Fitting a nanobody to a nonpolar face of an enterobacterial lysozyme

The problem at this site was how to hold a surface that offers few polar handles. The target, a lysozyme from Enterobacteriaceae, presents mostly nonpolar side chains here, on helices and an adjoining loop. Burying such groups releases ordered water, but their shapes must also fit the binder's.

Target sequence: MPHISSRFSSACIAFIKQWQGLSLEKYRDRQGNWVIGYGHMLTPDETLTFITPDQAEAFLLDDLNSCDMLLQNCLPELNDRFQRETLIALMFSIGHQRFYH

Starting nanobody: QVQLQESGGGLVQPGGSLRLSCAASGLIFGIYIMSWYRQAPGKERELVATTLLGFDYAQYADSVKGRFTISRDNAKNTVSLQMNSLKPEDTAVYYCNLKILPGTSADEYWGQGTQVTVSS

Predicted starting complex, target first:
């Protein structure tokens, strides 16, 4: 359980991947932001145009860790894994909806 | 625009009760974390209680557990703090705080504060 990638259940990761979909080439959302991988928003100083599946996985893990850190900062006593993963998936769903509208 | 409106502060004797309210307006779709903070003169601002709008979650500082209860009215986007068995040490300005979690970042908003004074 203590390995970084094992901090999130296989079911949670699979659900997020299915909801986000995968793009190995960057694309613009409706708001003009560059997006790549499993819904990863590129910063202005990221110059990537194409990524590998392994790079898409790495971006997803980084984004999941950022969501988890945000929950830890905002809700430090939220220790239930199911509730944490539900909120993380909801955060991804909210962000995904914003970019496809 | 997101706006927070606090009410319910005042003067009360030790052992008494007060109920603070915070109404949020201008909310858009998101995960809403609503908290009460307090700051006594010469002290750092401290977290008192936290809840999630729409979820069954409540968190309390150790100093107020069993005495304070945070509650929600999701229809009105209002959060209340019931403060019972008040002590002089609870004297502070109480602030409502809202964090909205769209994606991987949080927007944060503060109310103006309401004074709570516990004194004989």
């Amino acid at each position: 359980m203590p390995h970084i990638s094992s901090r999130f259940s296989s079911a949670c990761i699979a659900f997020i991947k299915q909801w986000q979909g995968l793009s190995l080439e960057k694309y613009r959302d409706r708001q003009g932001n560059w997006v790549i991988g499993y819904g990863h928003m590129l910063t202005p100083d990221e110059t990537l145009t194409f990524i590998t599946p392994d790079q898409a996985e790495a971006f997803l893990l980084d984004d999941l860790n950022s969501c988890d850190m945000l929950l830890q900062n905002c809700l430090p006593e939220l220790n239930d894994r199911f509730q944490r993963e539900t909120l993380i998936a909801l955060m991804f769903s909210i962000g995904h909806q914003r970019f496809y509208h | 625009q997101v706006q927070l409106q606090e009410s319910g502060g005042g003067l009360v004797q030790p052992g008494g009760s007060l109920r603070l309210s915070c109404a949020a307006s201008g909310l858009i779709f998101g995960i809403y974390i609503m908290s009460w903070y307090r700051q006594a003169p010469g002290k750092e601002r401290e977290l008192v209680a936290t809840t999630l709008l729409g979820f069954d979650y409540a968190q309390y500082a150790d100093s107020v557990k069993g005495r304070f209860t945070i509650s929600r009215d999701n229809a009105k986007n209002t959060v209340s703090l019931q403060m019972n068995s008040l002590k002089p040490e609870d004297t502070a300005v109480y602030y409502c705080n809202l964090k909205i979690l769209p994606g991987t970042s949080a927007d944060e908003y503060w109310g103006q504060g309401t004074q709570v004074t516990v004194s004989s």

Residues are numbered sequentially along each chain, not by an antibody scheme. All structures and binding outcomes here were computed, and none was measured.

Initially, the binder's CDR1 lay against target Cys74, Leu75, Leu87, Leu90, Met91 and Ile94. CDR2 covered Leu87 and the loop from Leu75 to Leu78, while CDR3 reached Cys67, Leu70, Cys74 and Met91. Every edit was to the binder, and each trial was built on and compared with the best design so far, called the reference.

Trial 1. The outcome of Leu52→Ile, in CDR2, was a predicted gain in binding. Leucine had touched target Leu75 and Leu87, whereas isoleucine touched only Leu75. Elsewhere, binder Phe55 picked up target Thr86, Leu101 picked up Cys74 and Pro102 picked up Met91, while Thr104 left Cys67. Moving the branch closer to the backbone may have let the surrounding loops settle better. This design became the reference.

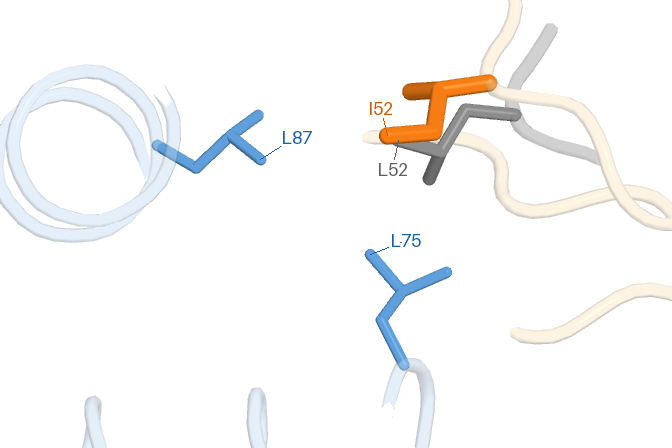
Leu52→Ile beside target Leu75 and Leu87, with the old side chain gray, the new one orange and target residues blue. Throughout, dashed lines are the polar contacts of just the one model drawn; a bond that most other predictions lack is treated as absent in the text.

Trial 2. Phe29→Leu/Ile33→Leu/Tyr57→Lys/Ala106→Pro was predicted to bind far worse than the reference. Binder Phe29 had rested on target Ile94, Ile33 on Cys74 and Leu75, and Tyr57 on Leu75 and Leu78, while Ala106 had no stable contact. The variant could not be placed reliably, so its contacts were unknown. Putting a charged lysine against two leucines was a plausible cause, though it was not isolated.

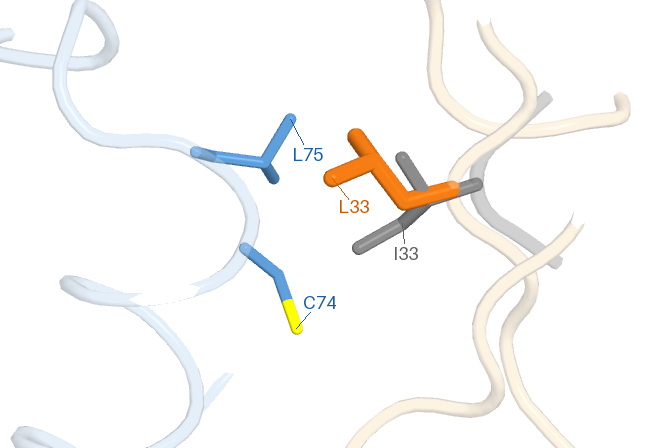
Ile33→Leu near target Cys74 and Leu75, with the variant laid onto the earlier pose.

Trial 3. With Phe29→Ile/Ile52→Leu/Phe55→Glu/Leu101→Lys, the modelled hold on the target loosened. The binder also adopted a different pose. Its residues 29 and 55 lost steady contact, Leu52 moved to target Phe15, Thr86 and Leu90, and Lys101 lay against Trp19 and hydrogen-bonded to Gln20. The two new charges replaced side chains that had covered nonpolar surface, so the cost of burying them may have driven the move.

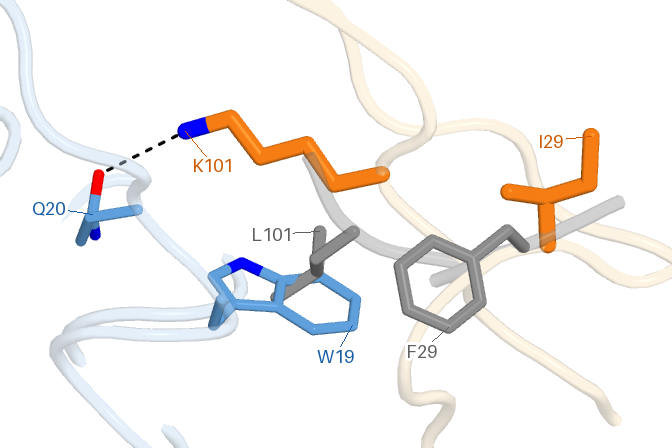
Leu101→Lys and Phe29→Ile with target Trp19 and Gln20, the old binder laid onto the new pose.

Trial 4. The Gly30→Tyr/Ile31→Lys/Phe55→Leu/Gly103→Gln variant showed greatly reduced binding in the prediction. No dependable pose emerged. Binder Ile31 had sat among target Leu87, Leu90, Met91 and Ile94, an unwelcoming place for lysine, and Phe55 had covered Thr86, Leu87 and Leu90. Both glycines had only grazed the target, and larger residues might have strained their loops. Any of these edits could have contributed.

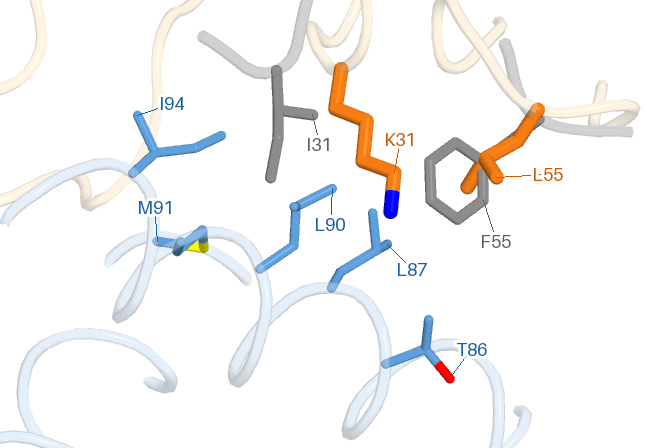
Ile31→Lys and Phe55→Leu near target Thr86, Leu87, Leu90, Met91 and Ile94, with the variant laid onto the earlier pose.

Trial 5. After Thr104→Ser, in CDR3, the predicted complex stayed about as strong as before. Neither residue made a persistent target contact, so in this reference the removed methyl group apparently had little to do. Threonine was retained.

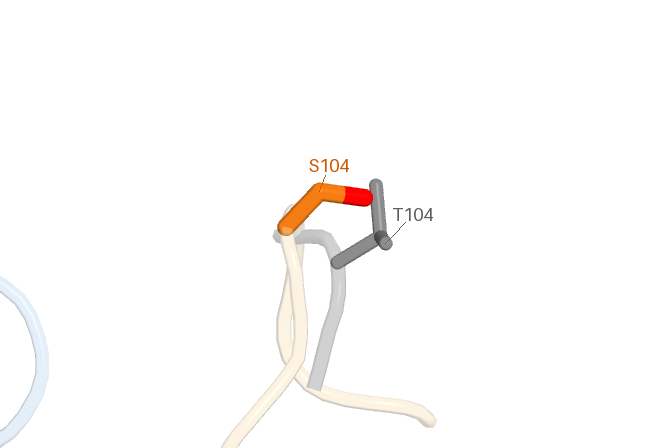
Thr104→Ser, with no target residue close enough to be drawn.

Trial 6. The outcome of Asp56→Ser, in CDR2, was no real change in computed binding. Aspartate had only brushed target Gln83, and serine formed a backbone hydrogen bond to it. A bond at the rim competes with water, which may explain the lack of benefit. The edit was not kept.

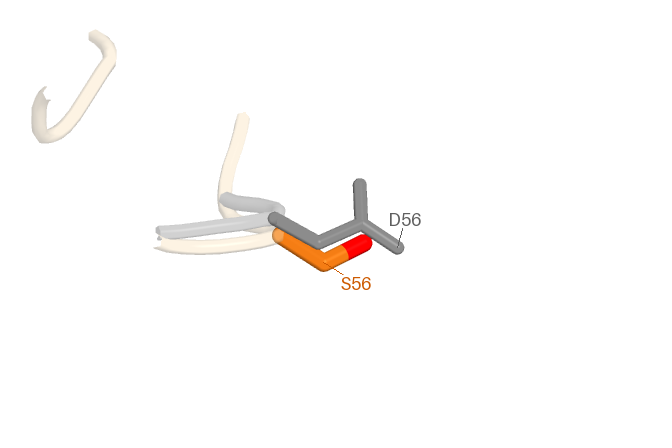
Asp56→Ser, with no target residue near enough to be shown.

Trial 7. Phe29→Leu/Ile31→Val/Gln59→Asn/Pro102→Val was predicted to bind better than the reference. Binder Leu29 kept target Ile94, Val31 kept only Leu90 and Met91, Asn59 stayed on Glu77, and Val102 kept Ile94 but left Met91. Positions 29 and 102 both lost backbone hydrogen bonds to Arg98. In exchange, binder Gly103 formed a backbone-to-backbone hydrogen bond with target Met91, Thr104 reached Ser66 and Ala106 reached Leu70. Smaller CDR1 side chains and release of the proline constraint may have let CDR3 seat better, but no edit could be credited alone. All four entered the reference.

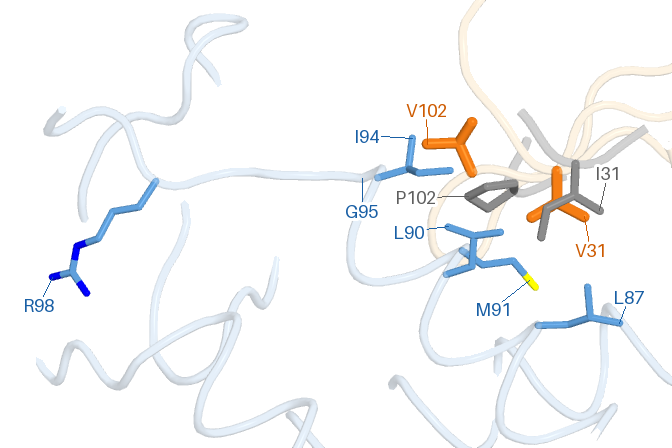
Ile31→Val and Pro102→Val with target Leu87, Leu90, Met91, Ile94, Gly95 and Arg98.

Trial 8. With Leu101→Ile, in CDR3, the binder's predicted grip weakened. Leucine had spanned target Leu70, Cys74 and Met91, and isoleucine missed Cys74. Since the two are isomers, shape was the likely cause, with leucine's more distant branch better placed to reach all three.

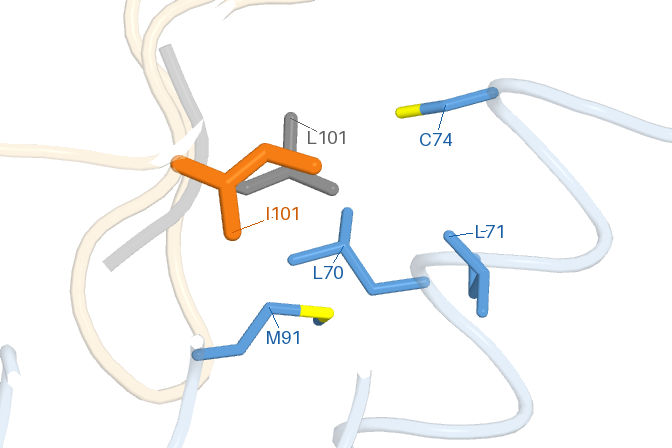
Leu101→Ile among target Leu70, Leu71, Cys74 and Met91.

Trial 9. The Thr50→Tyr variant showed reduced binding in the model. At this CDR2 position, threonine had hardly reached target Leu75, and tyrosine packed against it. However, binder Tyr57 lost Leu75 and Leu101 lost Cys74. The large ring seemed to win its contact by displacing neighbors that already fitted.

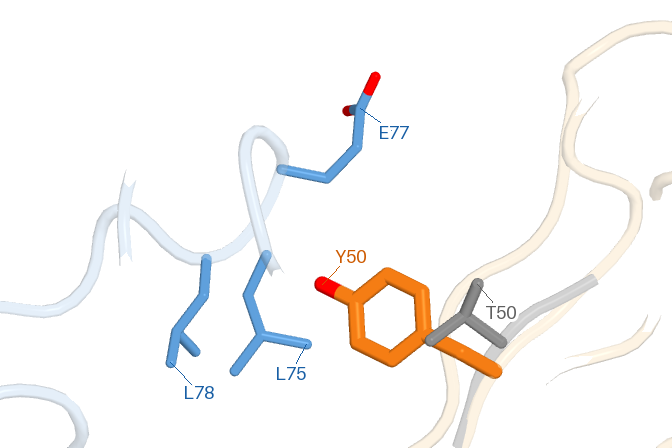
Thr50→Tyr beside target Leu75, Glu77 and Leu78.

Trial 10. Following Ser105→Trp, in CDR3, the computed strength of the complex was essentially unchanged. Both residues only skimmed target Leu70. A large aromatic group helps little unless it is buried, and this one probably remained mostly in solvent. Serine stayed.

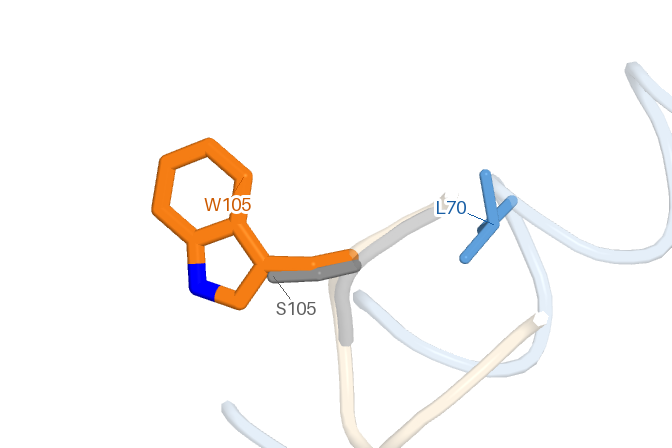
Ser105→Trp near target Leu70.

Trial 11. The outcome of Thr104→Ser, on the current reference, was a gain in predicted binding. Both threonine and serine lay against target Ser66, so the contacts did not explain the difference. The same edit had been neutral in trial 5, when this position was not engaged, so the smaller residue may have mattered only once the loop met the helix. Ser104 was carried forward.

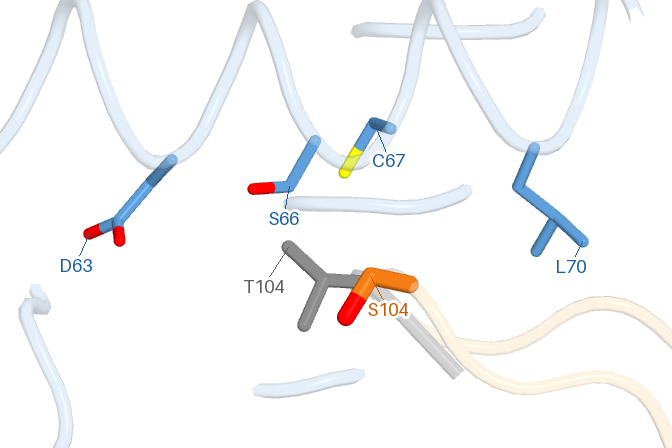
Thr104→Ser with target Asp63, Ser66, Cys67 and Leu70.

Trial 12. Ile52→Leu/Asn59→Asp/Leu101→Met/Gly103→Asn was predicted to bind worse than the reference. Binder residue 52 lost target Leu87, which isoleucine had by then regained, and Phe55 lost Thr86. Met101 traded Cys74 for Leu71, and Asp59 put a negative charge beside target Glu77. Asn103 kept the backbone bond to Met91 and added a hydrogen bond to His96. Poorer packing or charge repulsion could have outweighed that addition.

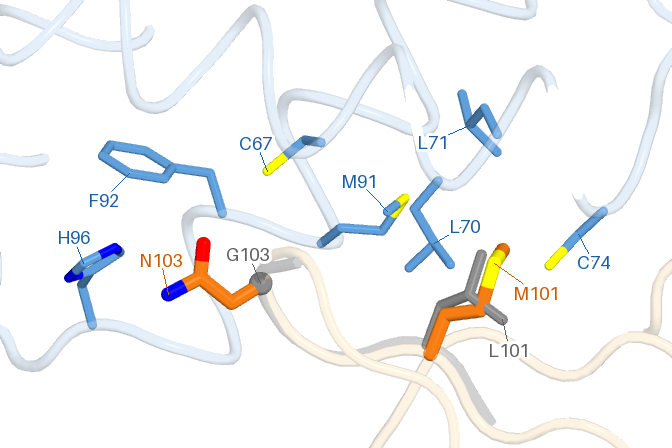
Leu101→Met and Gly103→Asn with target Cys67, Leu70, Leu71, Cys74, Met91, Phe92 and His96.

Trial 13. With Tyr57→Asp, in CDR2, the modelled hold loosened sharply. The ring had covered target Leu75 and Leu78. Aspartate gave up both and hydrogen-bonded to Gln83, while binder Phe55 lost Leu90. One polar bond was apparently poor compensation for uncovering two leucines and bringing a carboxylate near target Glu77.

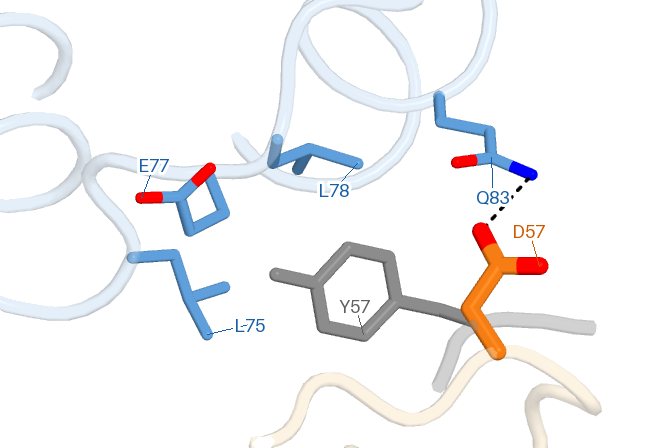
Tyr57→Asp with target Leu75, Glu77, Leu78 and Gln83.

Trial 14. The Ile33→Leu variant showed about the same predicted binding. This CDR1 residue kept target Leu75 and added Cys74, but binder Lys99 and Leu101 both lost Cys74, so the contact seemed merely to change hands. The result also suggested that this edit alone had not caused the drop in trial 2. Isoleucine remained.

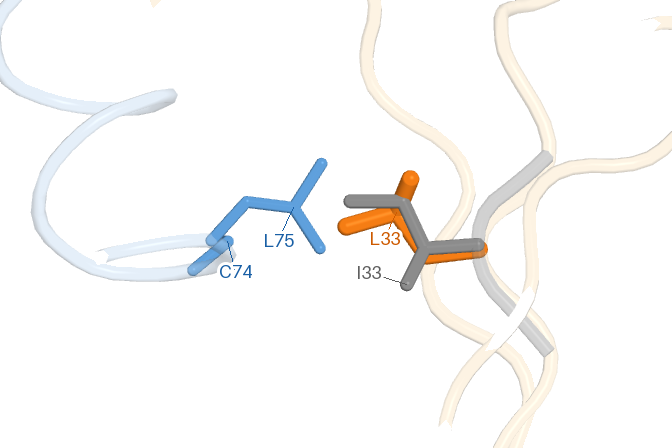
Ile33→Leu against target Cys74 and Leu75.

Trial 15. After Ser105→Thr, the modelled complex held much as before. Threonine, like serine and tryptophan, made only glancing contact with target Leu70, consistent with a position outside the packed interface. It was not adopted.

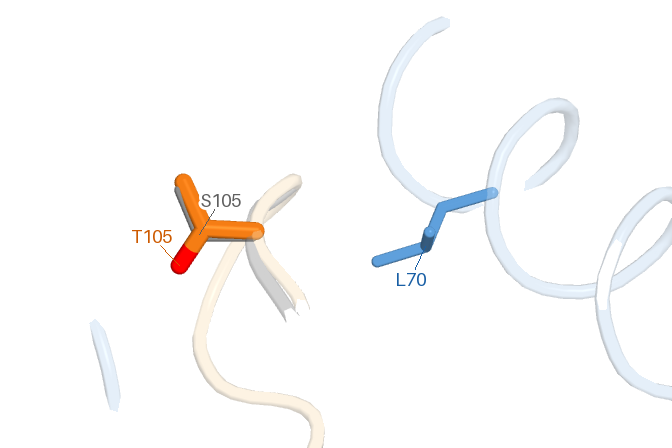
Ser105→Thr near target Leu70.

Trial 16. The outcome of Tyr57→Phe was no appreciable change in predicted binding. Phenylalanine kept target Leu75 and Leu78 and added Glu77, while binder Leu101 picked up Leu71. Together with the aspartate result, this implied that the ring mattered and the hydroxyl was dispensable. Tyrosine was retained.

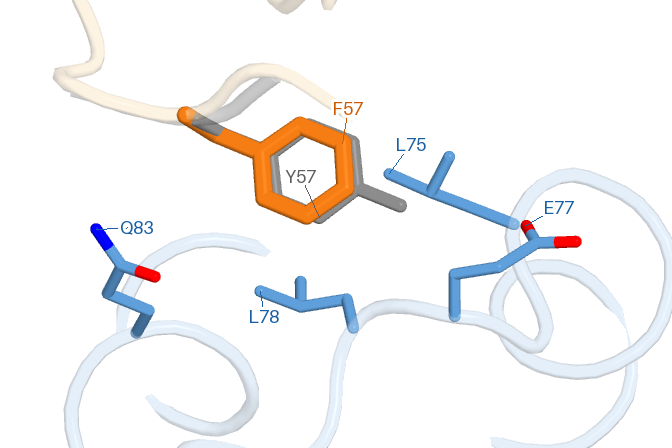
Tyr57→Phe with target Leu75, Glu77, Leu78 and Gln83.

The best design overall came from trial 11 and carried Phe29→Leu/Ile31→Val/Leu52→Ile/Gln59→Asn/Pro102→Val/Thr104→Ser. It was predicted to bind far better than the starting nanobody, with a confidently modelled interface.

Final nanobody: QVQLQESGGGLVQPGGSLRLSCAASGLILGVYIMSWYRQAPGKERELVATTILGFDYANYADSVKGRFTISRDNAKNTVSLQMNSLKPEDTAVYYCNLKILVGSSADEYWGQGTQVTVSS

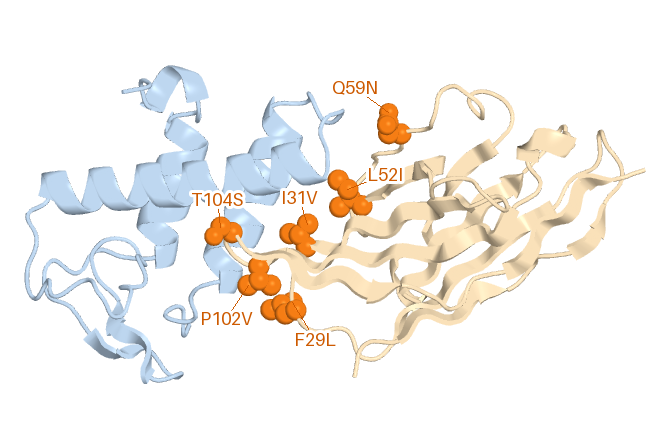
The whole final complex, with the target pale blue, the binder pale orange and side chains that differ from the start as orange spheres.

The predictions favored closely fitted nonpolar side chains across this site. The clearest preferences in the binder were an aromatic ring at 57 over target Leu75 and Leu78, leucine at 101 across Leu70, Cys74 and Met91, and isoleucine at 52 against Leu75 and Leu87. Position 33 accepted either isoleucine or leucine on Leu75. Binder Phe55 covered target Thr86, Leu87 and Leu90, Val31 met Leu87 and Met91, and Leu29 and Val102 shared Ile94, although these four positions were never tested singly.

Along CDR3, the favored design had binder Gly103 bonded backbone to backbone with target Met91, a small serine at 104 against Ser66, and Ala106 on Leu70. The edits tried at binder positions 56 and 105 made little difference.

The predictions argued against a bulky ring at binder position 50 and against trading the ring at 57 for a charge. Charges at 31, 55 and 101, and an acid at 59 beside target Glu77, also looked unfavorable, though they appeared only in combined edits. Added hydrogen bonds did not make up for lost nonpolar packing in the variants that were predicted to bind worse.